The binder covered a mostly helical surface of its target, a DUF1828 domain-containing protein from Agrilactobacillus fermenti, where nonpolar side chains lay among polar and charged ones.

Target sequence: MKTVTNRRNSLGRLQHEYQKVDPQMFAFDVDTAICTLRSHQTIYLSLSGRRASLTDAGYTLSSFEYSMFDETQKQLLTEVLNQTGVEMDPDYEFHKDTQLDEIDQELENMAIVIRMVKQIQYHNDH

Starting minibinder, 65 residues: PPFEFEIGADTTPEEIKEMAKEIVRQVKENPGGYSPEEIRQAGLIVLVLLVILVIQLRRRRRRRR

The two are predicted to dock like this:
């Protein structure tokens, strides 16, 4: 994904590259590599008035996969969510409301959560 | 479970570092005392503790600045 900020996007200068996918929605291709495994995931930013919201659109974790986490793994996920401030809804979508000047930091927080979930999934699959 | 840890709102970066070091020490000092699955879980726990440590250290630096 190669897009730089322009006047129509109204996002200002960001460290993360993105593409505009709808008038109020932007897609960020975020590096979520774990160990030696290459991994990227799209995180979506939606704008509503003065507010912005980031979401993984639920593509990281299914309810079935979460049900296979043991208590330690659930505790690890909970603590990473607490430390980053990222929220997980009942359908296991990871999201965070943000301000326009915090988008880069909150994208990194989302990436941390996604990497940890992928690390736990990898552990459970191998 | 052979590798337990507790993290709360008051847990310091120093305590997190010590938790990770203790898990590594236990595995190293008892080779063959853990199953391959237990060793993998220890690795997962240590990895996540280190991520949390980095997050907390970055927040500590930002509060000072």
């Amino acid at each position: 994904m190669k897009t730089v900020t322009n006047r129509r996007n109204s996002l200002g200068r960001l460290q993360h590259e993105y593409q505009k996918v709808d008038p109020q929605m932007f897609a960020f291709d975020v590096d979520t590599a774990i160990c030696t495994l290459r991994s990227h995931q799209t995180i979506y930013l939606s704008l509503s008035g003065r507010r912005a919201s980031l979401t993984d659109a639920g593509y990281t974790l299914s309810s079935f996969e979460y049900s296979m986490f043991d208590e330690t793994q659930k505790q690890l996920l909970t603590e990473v969510l607490n430390q980053t401030g990222v929220e997980m809804d009942p359908d296991y979508e990871f999201h965070k409301d943000t301000q326009l000047d915090e988008i880069d930091q909150e994208l990194e927080n989302m990436a941390i959560v996604i990497r940890m979930v992928k690390q736990i999934q990898y552990h459970n699959d191998h | 479970p052979p590798f337990e840890f507790e993290i709360g709102a008051d847990t310091t970066p120093e305590e997190i570092k010590e938790m990770a070091k203790e898990i590594v020490r236990q595995v190293k000092e008892n080779p063959g005392g853990y199953s391959p699955e237990e060793i993998r879980q220890a690795g997962l726990i240590v990895l996540v503790l280190l991520v949390i440590l980095v997050i907390q250290l970055r927040r500590r630096r930002r509060r000072r600045r």

The binder's second helix laid L44, V48, V51 and I55 against a nonpolar patch formed by target L76, I112, M116 and I120. On either side, binder Q41 and R59 hydrogen-bonded to target D70 and Q83, respectively, while a loop near the binder's N terminus reached target T72, Q75, L76 and E79.

Every structure and binding outcome described here was predicted by computation, not measured. Each step applied several mutations to the incumbent, the best binder up to that point.

## Step 1: positions 5, 7 and 40

The mutations were F to W at position 5, I to M at position 7 and R to K at position 40. In the loop, F5 had touched target T72, Q75 and L76, and I7 target E79; the helical R40 had grazed target H123 and H126.

The variant was superior by the score and became the incumbent. K40 lay against H123 and hydrogen-bonded to the H126 backbone, M7 retained E79, and W5 retained Q75 and L76 but lost T72 and a backbone hydrogen bond to Q75. The lysine's bond or the broader ring may have helped, though neither was tested alone.

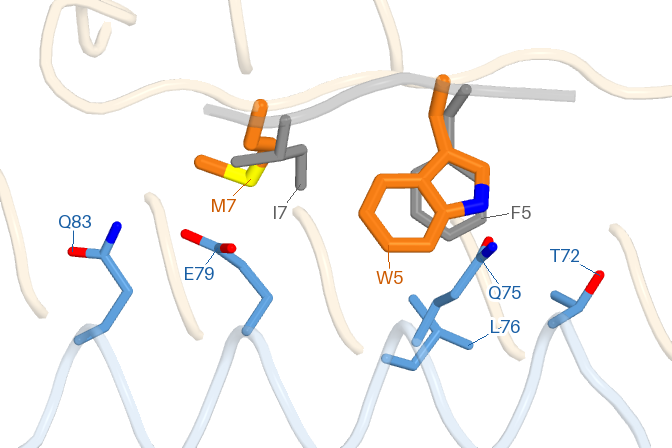
F to W at position 5 and I to M at position 7 (old side chains gray, new orange), with target T72, Q75, L76 and E79 (blue). Throughout, dashed lines are the polar contacts of just the one model drawn; the text goes by what most predictions agree on, which may be fewer bonds.

## Step 2: positions 7, 40, 41 and 56

This step combined M to S at position 7, K to R at 40, Q to V at 41 and Q to E at 56. M7 had touched target E79, while K40, Q41 and Q56 had hydrogen-bonded to target H126, D70 and Q83, respectively.

By the score it was far inferior, and no reliable complex emerged. Valine could not reproduce the bond to D70, one plausible cost among several.

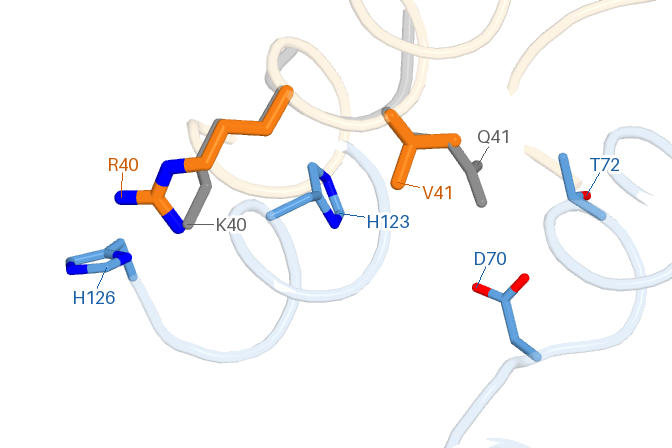
K to R at position 40 and Q to V at 41, overlaid on the earlier pose with target D70, T72, H123 and H126.

## Step 3: positions 7, 25, 40 and 56

The mutations were M to I at position 7, R to K at 25, K to R at 40 and Q to R at 56. R25, in the first helix, had no lasting partner; the others had met target E79, H123 and H126, and Q83.

The result was far inferior. I7 still touched E79 and R56 still bonded to Q83, but R40 lacked the H126 bond, binder L44 lost H123, and binder I55 lost Q83. The interface helix may have sat less snugly.

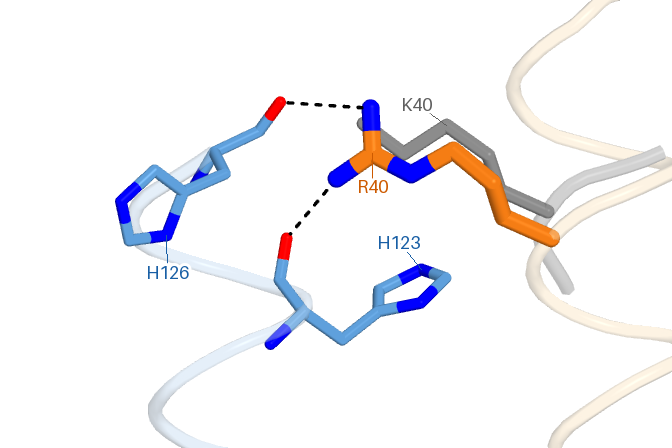
K to R at position 40, with target H123 and H126.

## Step 4: positions 7, 37 and 41

M to I at position 7, beside target E79, accompanied E to Q at 37 and Q to T at 41. E37 had made no steady contact, whereas Q41 had bonded to target D70 and touched T72.

This variant proved far inferior by the score. I7 kept its contact, but T41 only brushed target T72 and H123, probably being too short to reach D70. A new salt bridge between binder R58 and target E108 did not rescue the design.

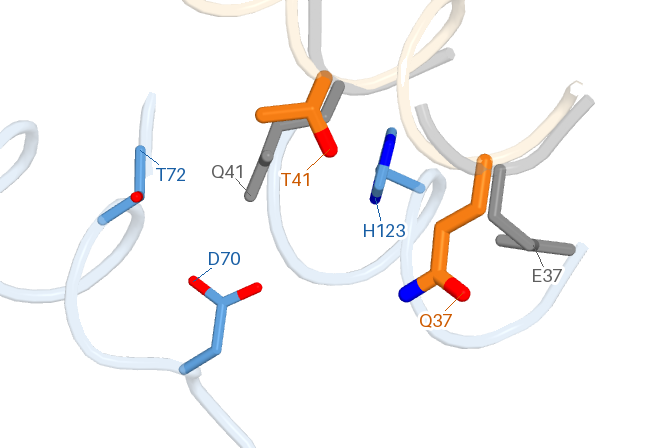
Q to T at position 41 and E to Q at 37, with target D70, T72 and H123.

## Step 5: positions 45, 51 and 55

The second helix received I to M at position 45, V to M at 51 and I to N at 55. I45 had rested on target T72 and I55 on target Q83 and I112, with V51 just reaching I112.

Far inferior by the score, the variant could not be placed with confidence. A polar asparagine probably suited I112 poorly, and the longer methionines may also have disturbed the fit.

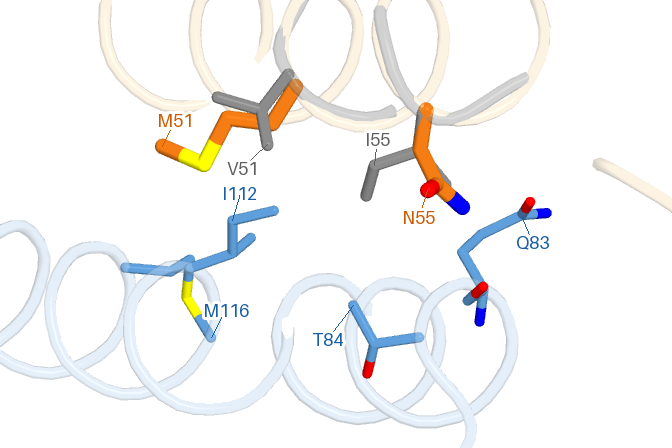
I to N at position 55 and V to M at 51, overlaid on the earlier pose with target Q83, T84, I112 and M116.

## Step 6: positions 5, 40 and 45

W to F at position 5 came with K to N at 40 and I to A at 45. On the target, W5 had covered Q75 and L76, K40 had met H123 and H126, and I45 had touched T72.

The design was far inferior and its placement uncertain. All the replacements were smaller, suggesting a loss of reach and buried surface.

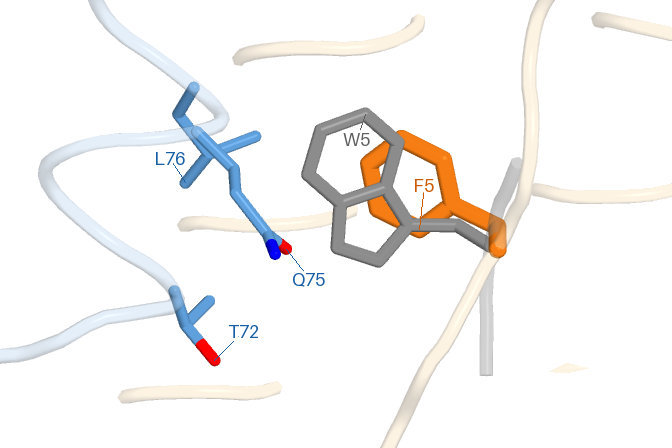
W to F at position 5, overlaid on the earlier pose with target T72, Q75 and L76.

## Step 7: positions 47, 48 and 58

The helix mutations were L to K at position 47, V to A at 48 and R to K at 58. L47 had lain against target Q119 and V48 against target L76, while R58 had skimmed target I112.

The variant was inferior by the score. K47 retained Q119, A48 touched L76 and target M116, and K58 had no steady partner. These contacts did not explain the decline, although alanine offered less nonpolar surface to bury.

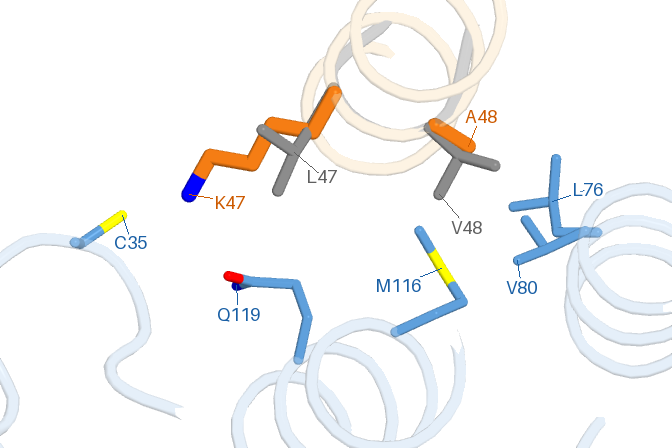
V to A at position 48 and L to K at 47, with target L76, V80, M116 and Q119.

## Step 8: positions 5, 45, 59 and 62

This step made W to T at position 5, I to L at 45, R to Y at 59 and R to Q at 62. W5 and I45 had covered target T72, Q75 and L76; R59 and R62 had hydrogen-bonded to target Q83 and Q105.

The score marked it far inferior, and no dependable arrangement was found. Losing the loop's ring and the long arginine donors may have loosened both ends of the interface.

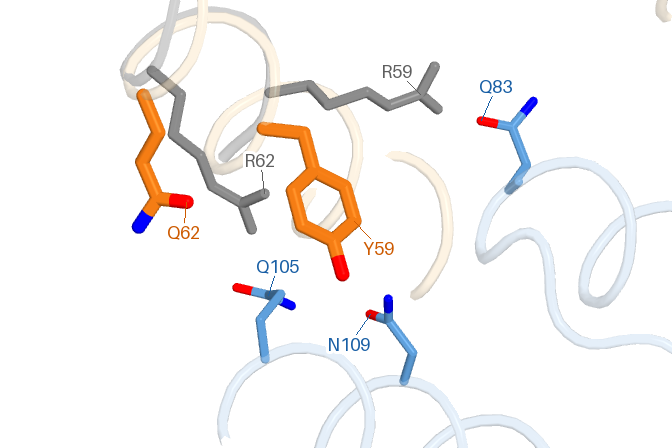
R to Y at position 59 and R to Q at 62, overlaid on the earlier pose with target Q83, Q105 and N109.

## Step 9: positions 5, 7 and 41

W to F at position 5 and M to I at 7 restored the original loop beside target Q75, L76 and E79. Q to R at 41 replaced the partner of target D70.

The combination was far inferior, with an unreliable pose. Although arginine could in principle pair with aspartate, its length may have been unsuitable here; the loop changes confounded that reading.

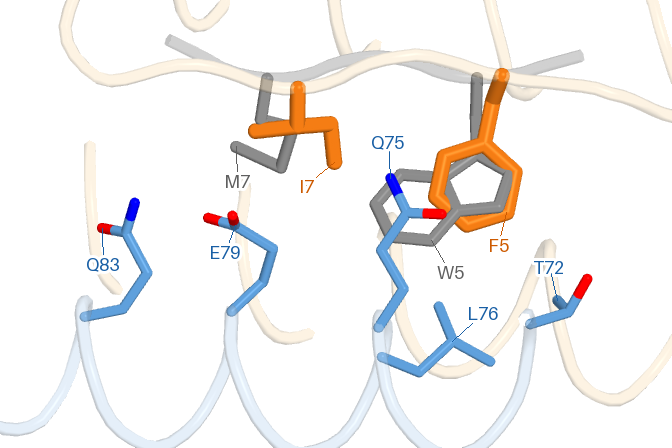
W to F at position 5 and M to I at 7, with target T72, Q75, L76 and E79.

## Step 10: positions 40, 44, 51 and 62

The mutations were K to Q at position 40, L to H at 44, V to Y at 51 and R to K at 62. L44 had nestled among target L76, I120 and H123, V51 had grazed target I112, and K40 and R62 had bonded to target H126 and Q105.

By the score the outcome was far inferior, and the complex was poorly defined. Polar rings at positions 44 and 51 plausibly fitted the nonpolar patch badly.

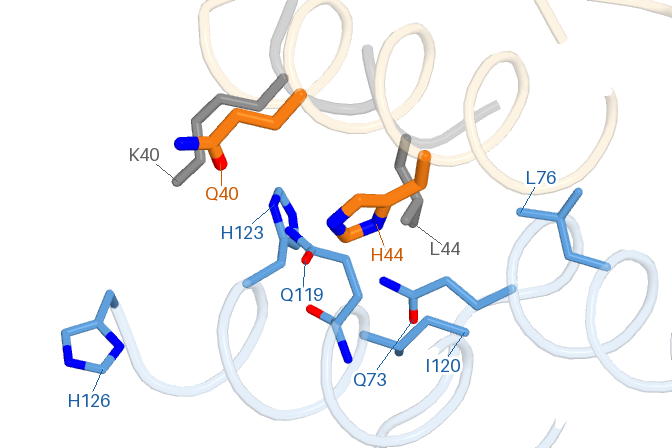
L to H at position 44 and K to Q at 40, with target L76, I120, H123 and H126.

## Step 11: positions 5, 55 and 59

W to S at position 5 joined I to E at 55 and R to S at 59. W5 had touched target Q75 and L76; I55 and R59 had shared target Q83, with I55 also reaching target I112.

This design was far inferior and lacked a credible pose. The serines probably gave up contact, while glutamate would have brought a charge against I112.

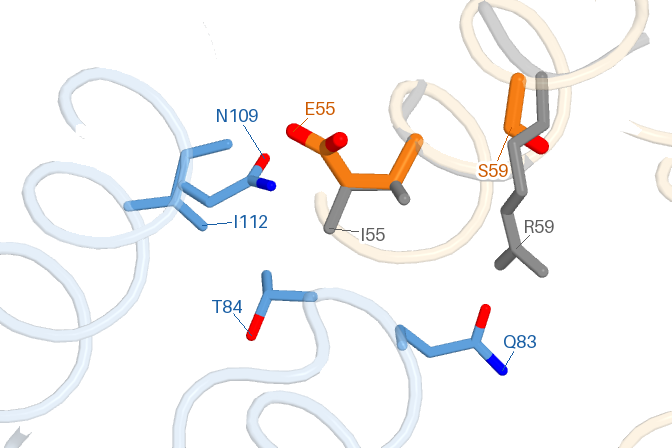
I to E at position 55 and R to S at 59, overlaid on the earlier pose with target Q83, T84 and I112.

## Step 12: positions 7, 55 and 56

The step comprised M to A at position 7, I to K at 55 and Q to Y at 56. M7 had met target E79, I55 target Q83 and I112, and Q56 had bonded to Q83.

It came out far inferior by the score, without a trustworthy placement. With steps 5 and 11, this suggested that position 55 preferred a nonpolar residue, though other mutations were always present.

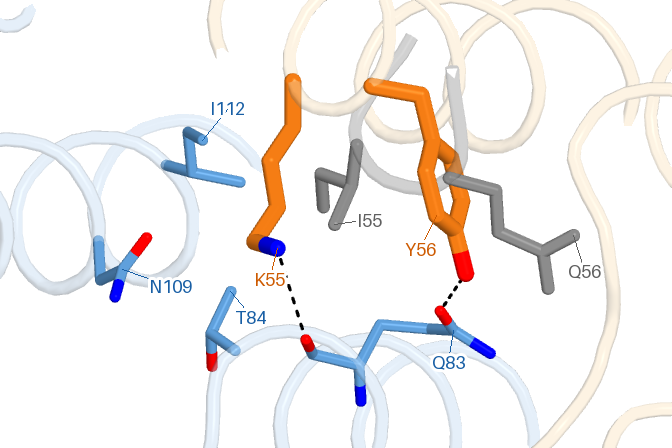
I to K at position 55 and Q to Y at 56, with target Q83, T84 and I112.

## Step 13: positions 5, 7, 8 and 40

W to F at position 5, M to I at 7 and K to R at 40 reversed step 1, at residues touching target Q75, L76, E79, H123 and H126. G to D at 8 altered a loop residue without steady contacts.

The variant was far inferior, and its pose was doubtful. It differed from the starting design only at position 8, so the loop may have needed glycine's flexibility, or target E79 may have repelled the aspartate.

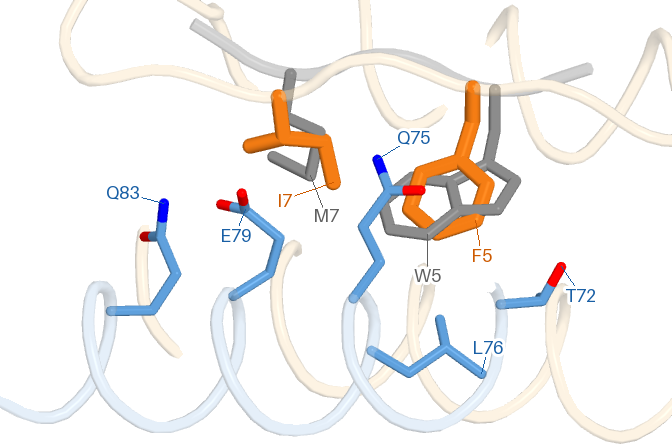
W to F at position 5 and M to I at 7, with target Q75, L76 and E79.

## Step 14: positions 4, 9, 53 and 56

The loop received E to S at position 4 and A to P at 9, and the helix L to A at 53 and Q to V at 56. Only Q56 had steadily engaged the target, touching and hydrogen-bonding to Q83.

Superior by the score, this variant became the incumbent. V56 lay against Q83 without the bond, and the other new residues made no steady contact. Binder W5 gained target T72, and binder V48 gained target M116. The benefit may have been indirect, perhaps through a stiffer loop or a better-seated helix, and could not be assigned to one mutation.

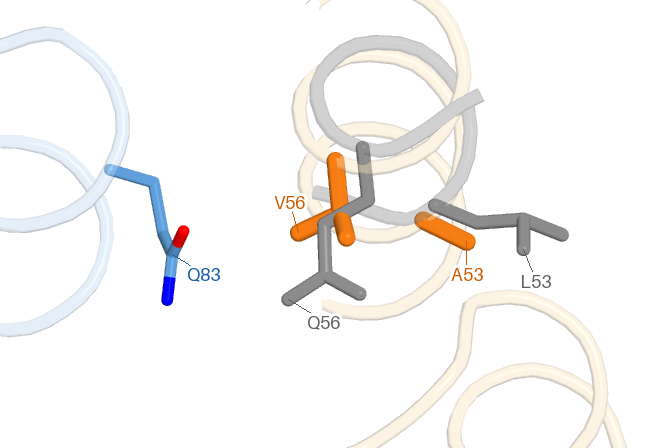
Q to V at position 56 and L to A at 53, with target Q83.

## Step 15: positions 45, 47, 48 and 59

The mutations were I to V at position 45, L to K at 47, V to I at 48 and R to S at 59. I45 had touched target T72 and L76, L47 target Q119, and V48 target L76 and M116. R59 had bonded to the side chain and backbone of target Q83.

Against the new incumbent, the design was far inferior. K47 hydrogen-bonded to Q119 and I48 added target I120, but V45 lost T72, binder L44 lost L76, and S59 scarcely reached Q83. The losses apparently outweighed the gains.

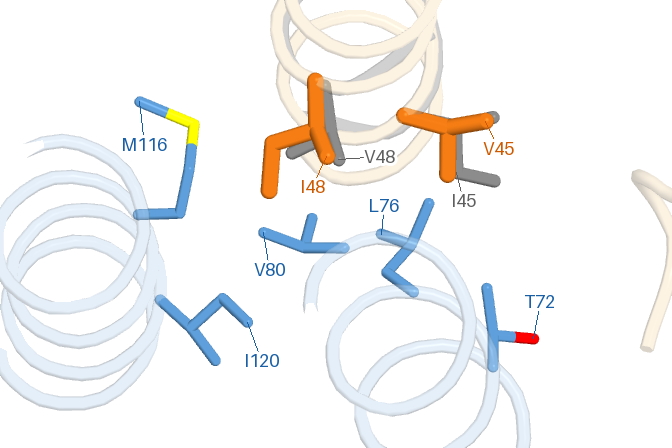
V to I at position 48 and I to V at 45, with target T72, L76, M116 and I120.

## Step 16: positions 7, 41, 45 and 62

This step made M to F at position 7, Q to H at 41, I to H at 45 and R to N at 62. Their target partners had been E79 for M7, D70 and T72 for Q41, T72 and L76 for I45, and Q105 for R62.

The result was far inferior by the score, with no convincing complex. Histidines a helical turn apart may have crowded T72, and asparagine may have fallen short of Q105.

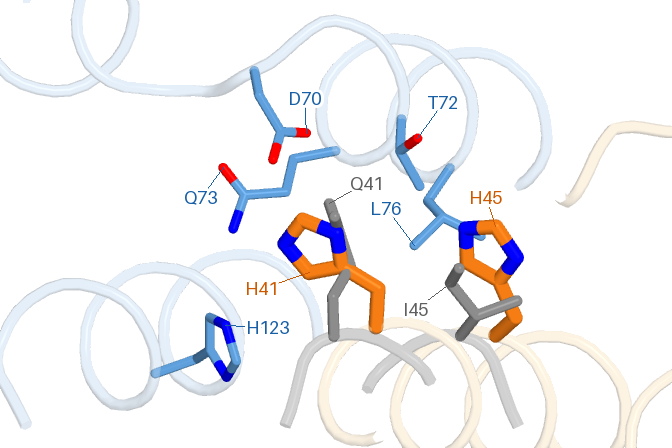
Q to H at position 41 and I to H at 45, with target D70, T72 and L76.

## Step 17: positions 1, 44 and 47

P to T at position 1 accompanied L to W at 44 and L to F at 47. P1 had brushed target T72, L44 had sat among target L76, Q119, I120 and H123, and L47 had touched Q119.

The variant proved far inferior and could not be reliably positioned. As in step 10, a ring at position 44 may have been the wrong shape for leucine's niche.

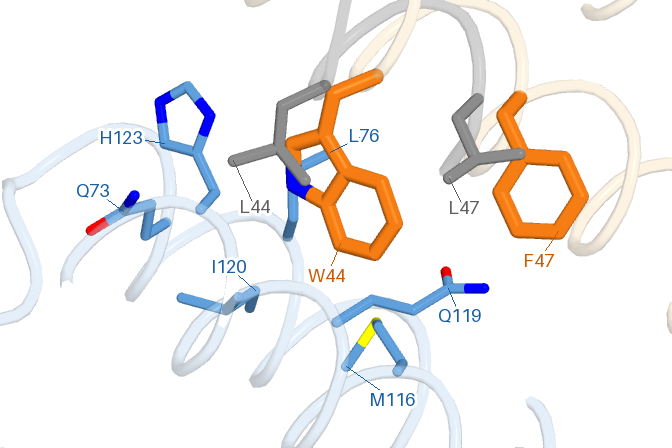
L to W at position 44 and L to F at 47, with target L76, Q119, I120 and H123.

## Step 18: positions 5, 47, 48 and 52

The mutations were W to H at position 5, L to D at 47, V to M at 48 and I to R at 52. W5 had covered target T72, Q75 and L76, and the helical residues target L76, E79, V80, Q83, M116 and Q119.

By the score this design was far inferior. It adopted a different pose, in which D47 touched target V21 and Y44 and hydrogen-bonded to the latter, while H5, M48 and R52 had no steady partners. Charges on the nonpolar face probably disfavored the original site.

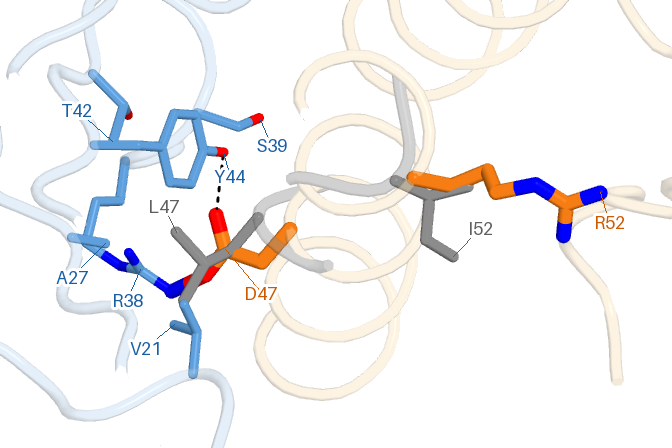
L to D at position 47 and I to R at 52, with the old binder overlaid on the new pose near target V21, R38 and Y44.

## The resulting design and its target

The best design carried the mutations of steps 1 and 14. It was far superior to the start by the score, and its interface was predicted with confidence.

Final sequence: PPFSWEMGPDTTPEEIKEMAKEIVRQVKENPGGYSPEEIKQAGLIVLVLLVIAVIVLRRRRRRRR

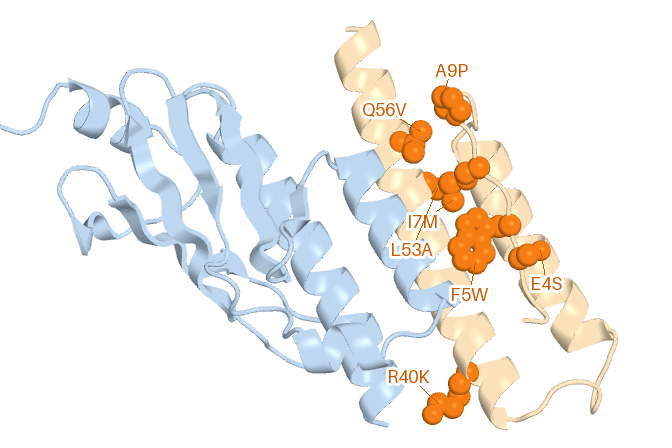
The final complex, with the target pale blue, the binder pale orange and side chains that differ from the start as orange spheres.

The predictions favored a helix with an aliphatic face: binder L44, I45, V48, V51, I52 and I55 over target L76, V80, I112, M116 and I120, flanked by binder L47 on target Q119 and binder V56 on target Q83. They favored long hydrogen-bonding side chains at both ends, with binder K40, Q41, R59 and R62 reaching the target's H126 backbone, D70, Q83 and Q105, respectively. In the binder's loop, they favored a broad ring at position 5 over target T72, Q75 and L76, methionine at 7 beside target E79, and glycine at 8.

Because mutations came in groups, each preference remained an inference. The predictions disfavored designs that put charged or polar residues on the aliphatic face, placed rings at position 44, shortened the hydrogen-bonding side chains or shrank the ring at position 5.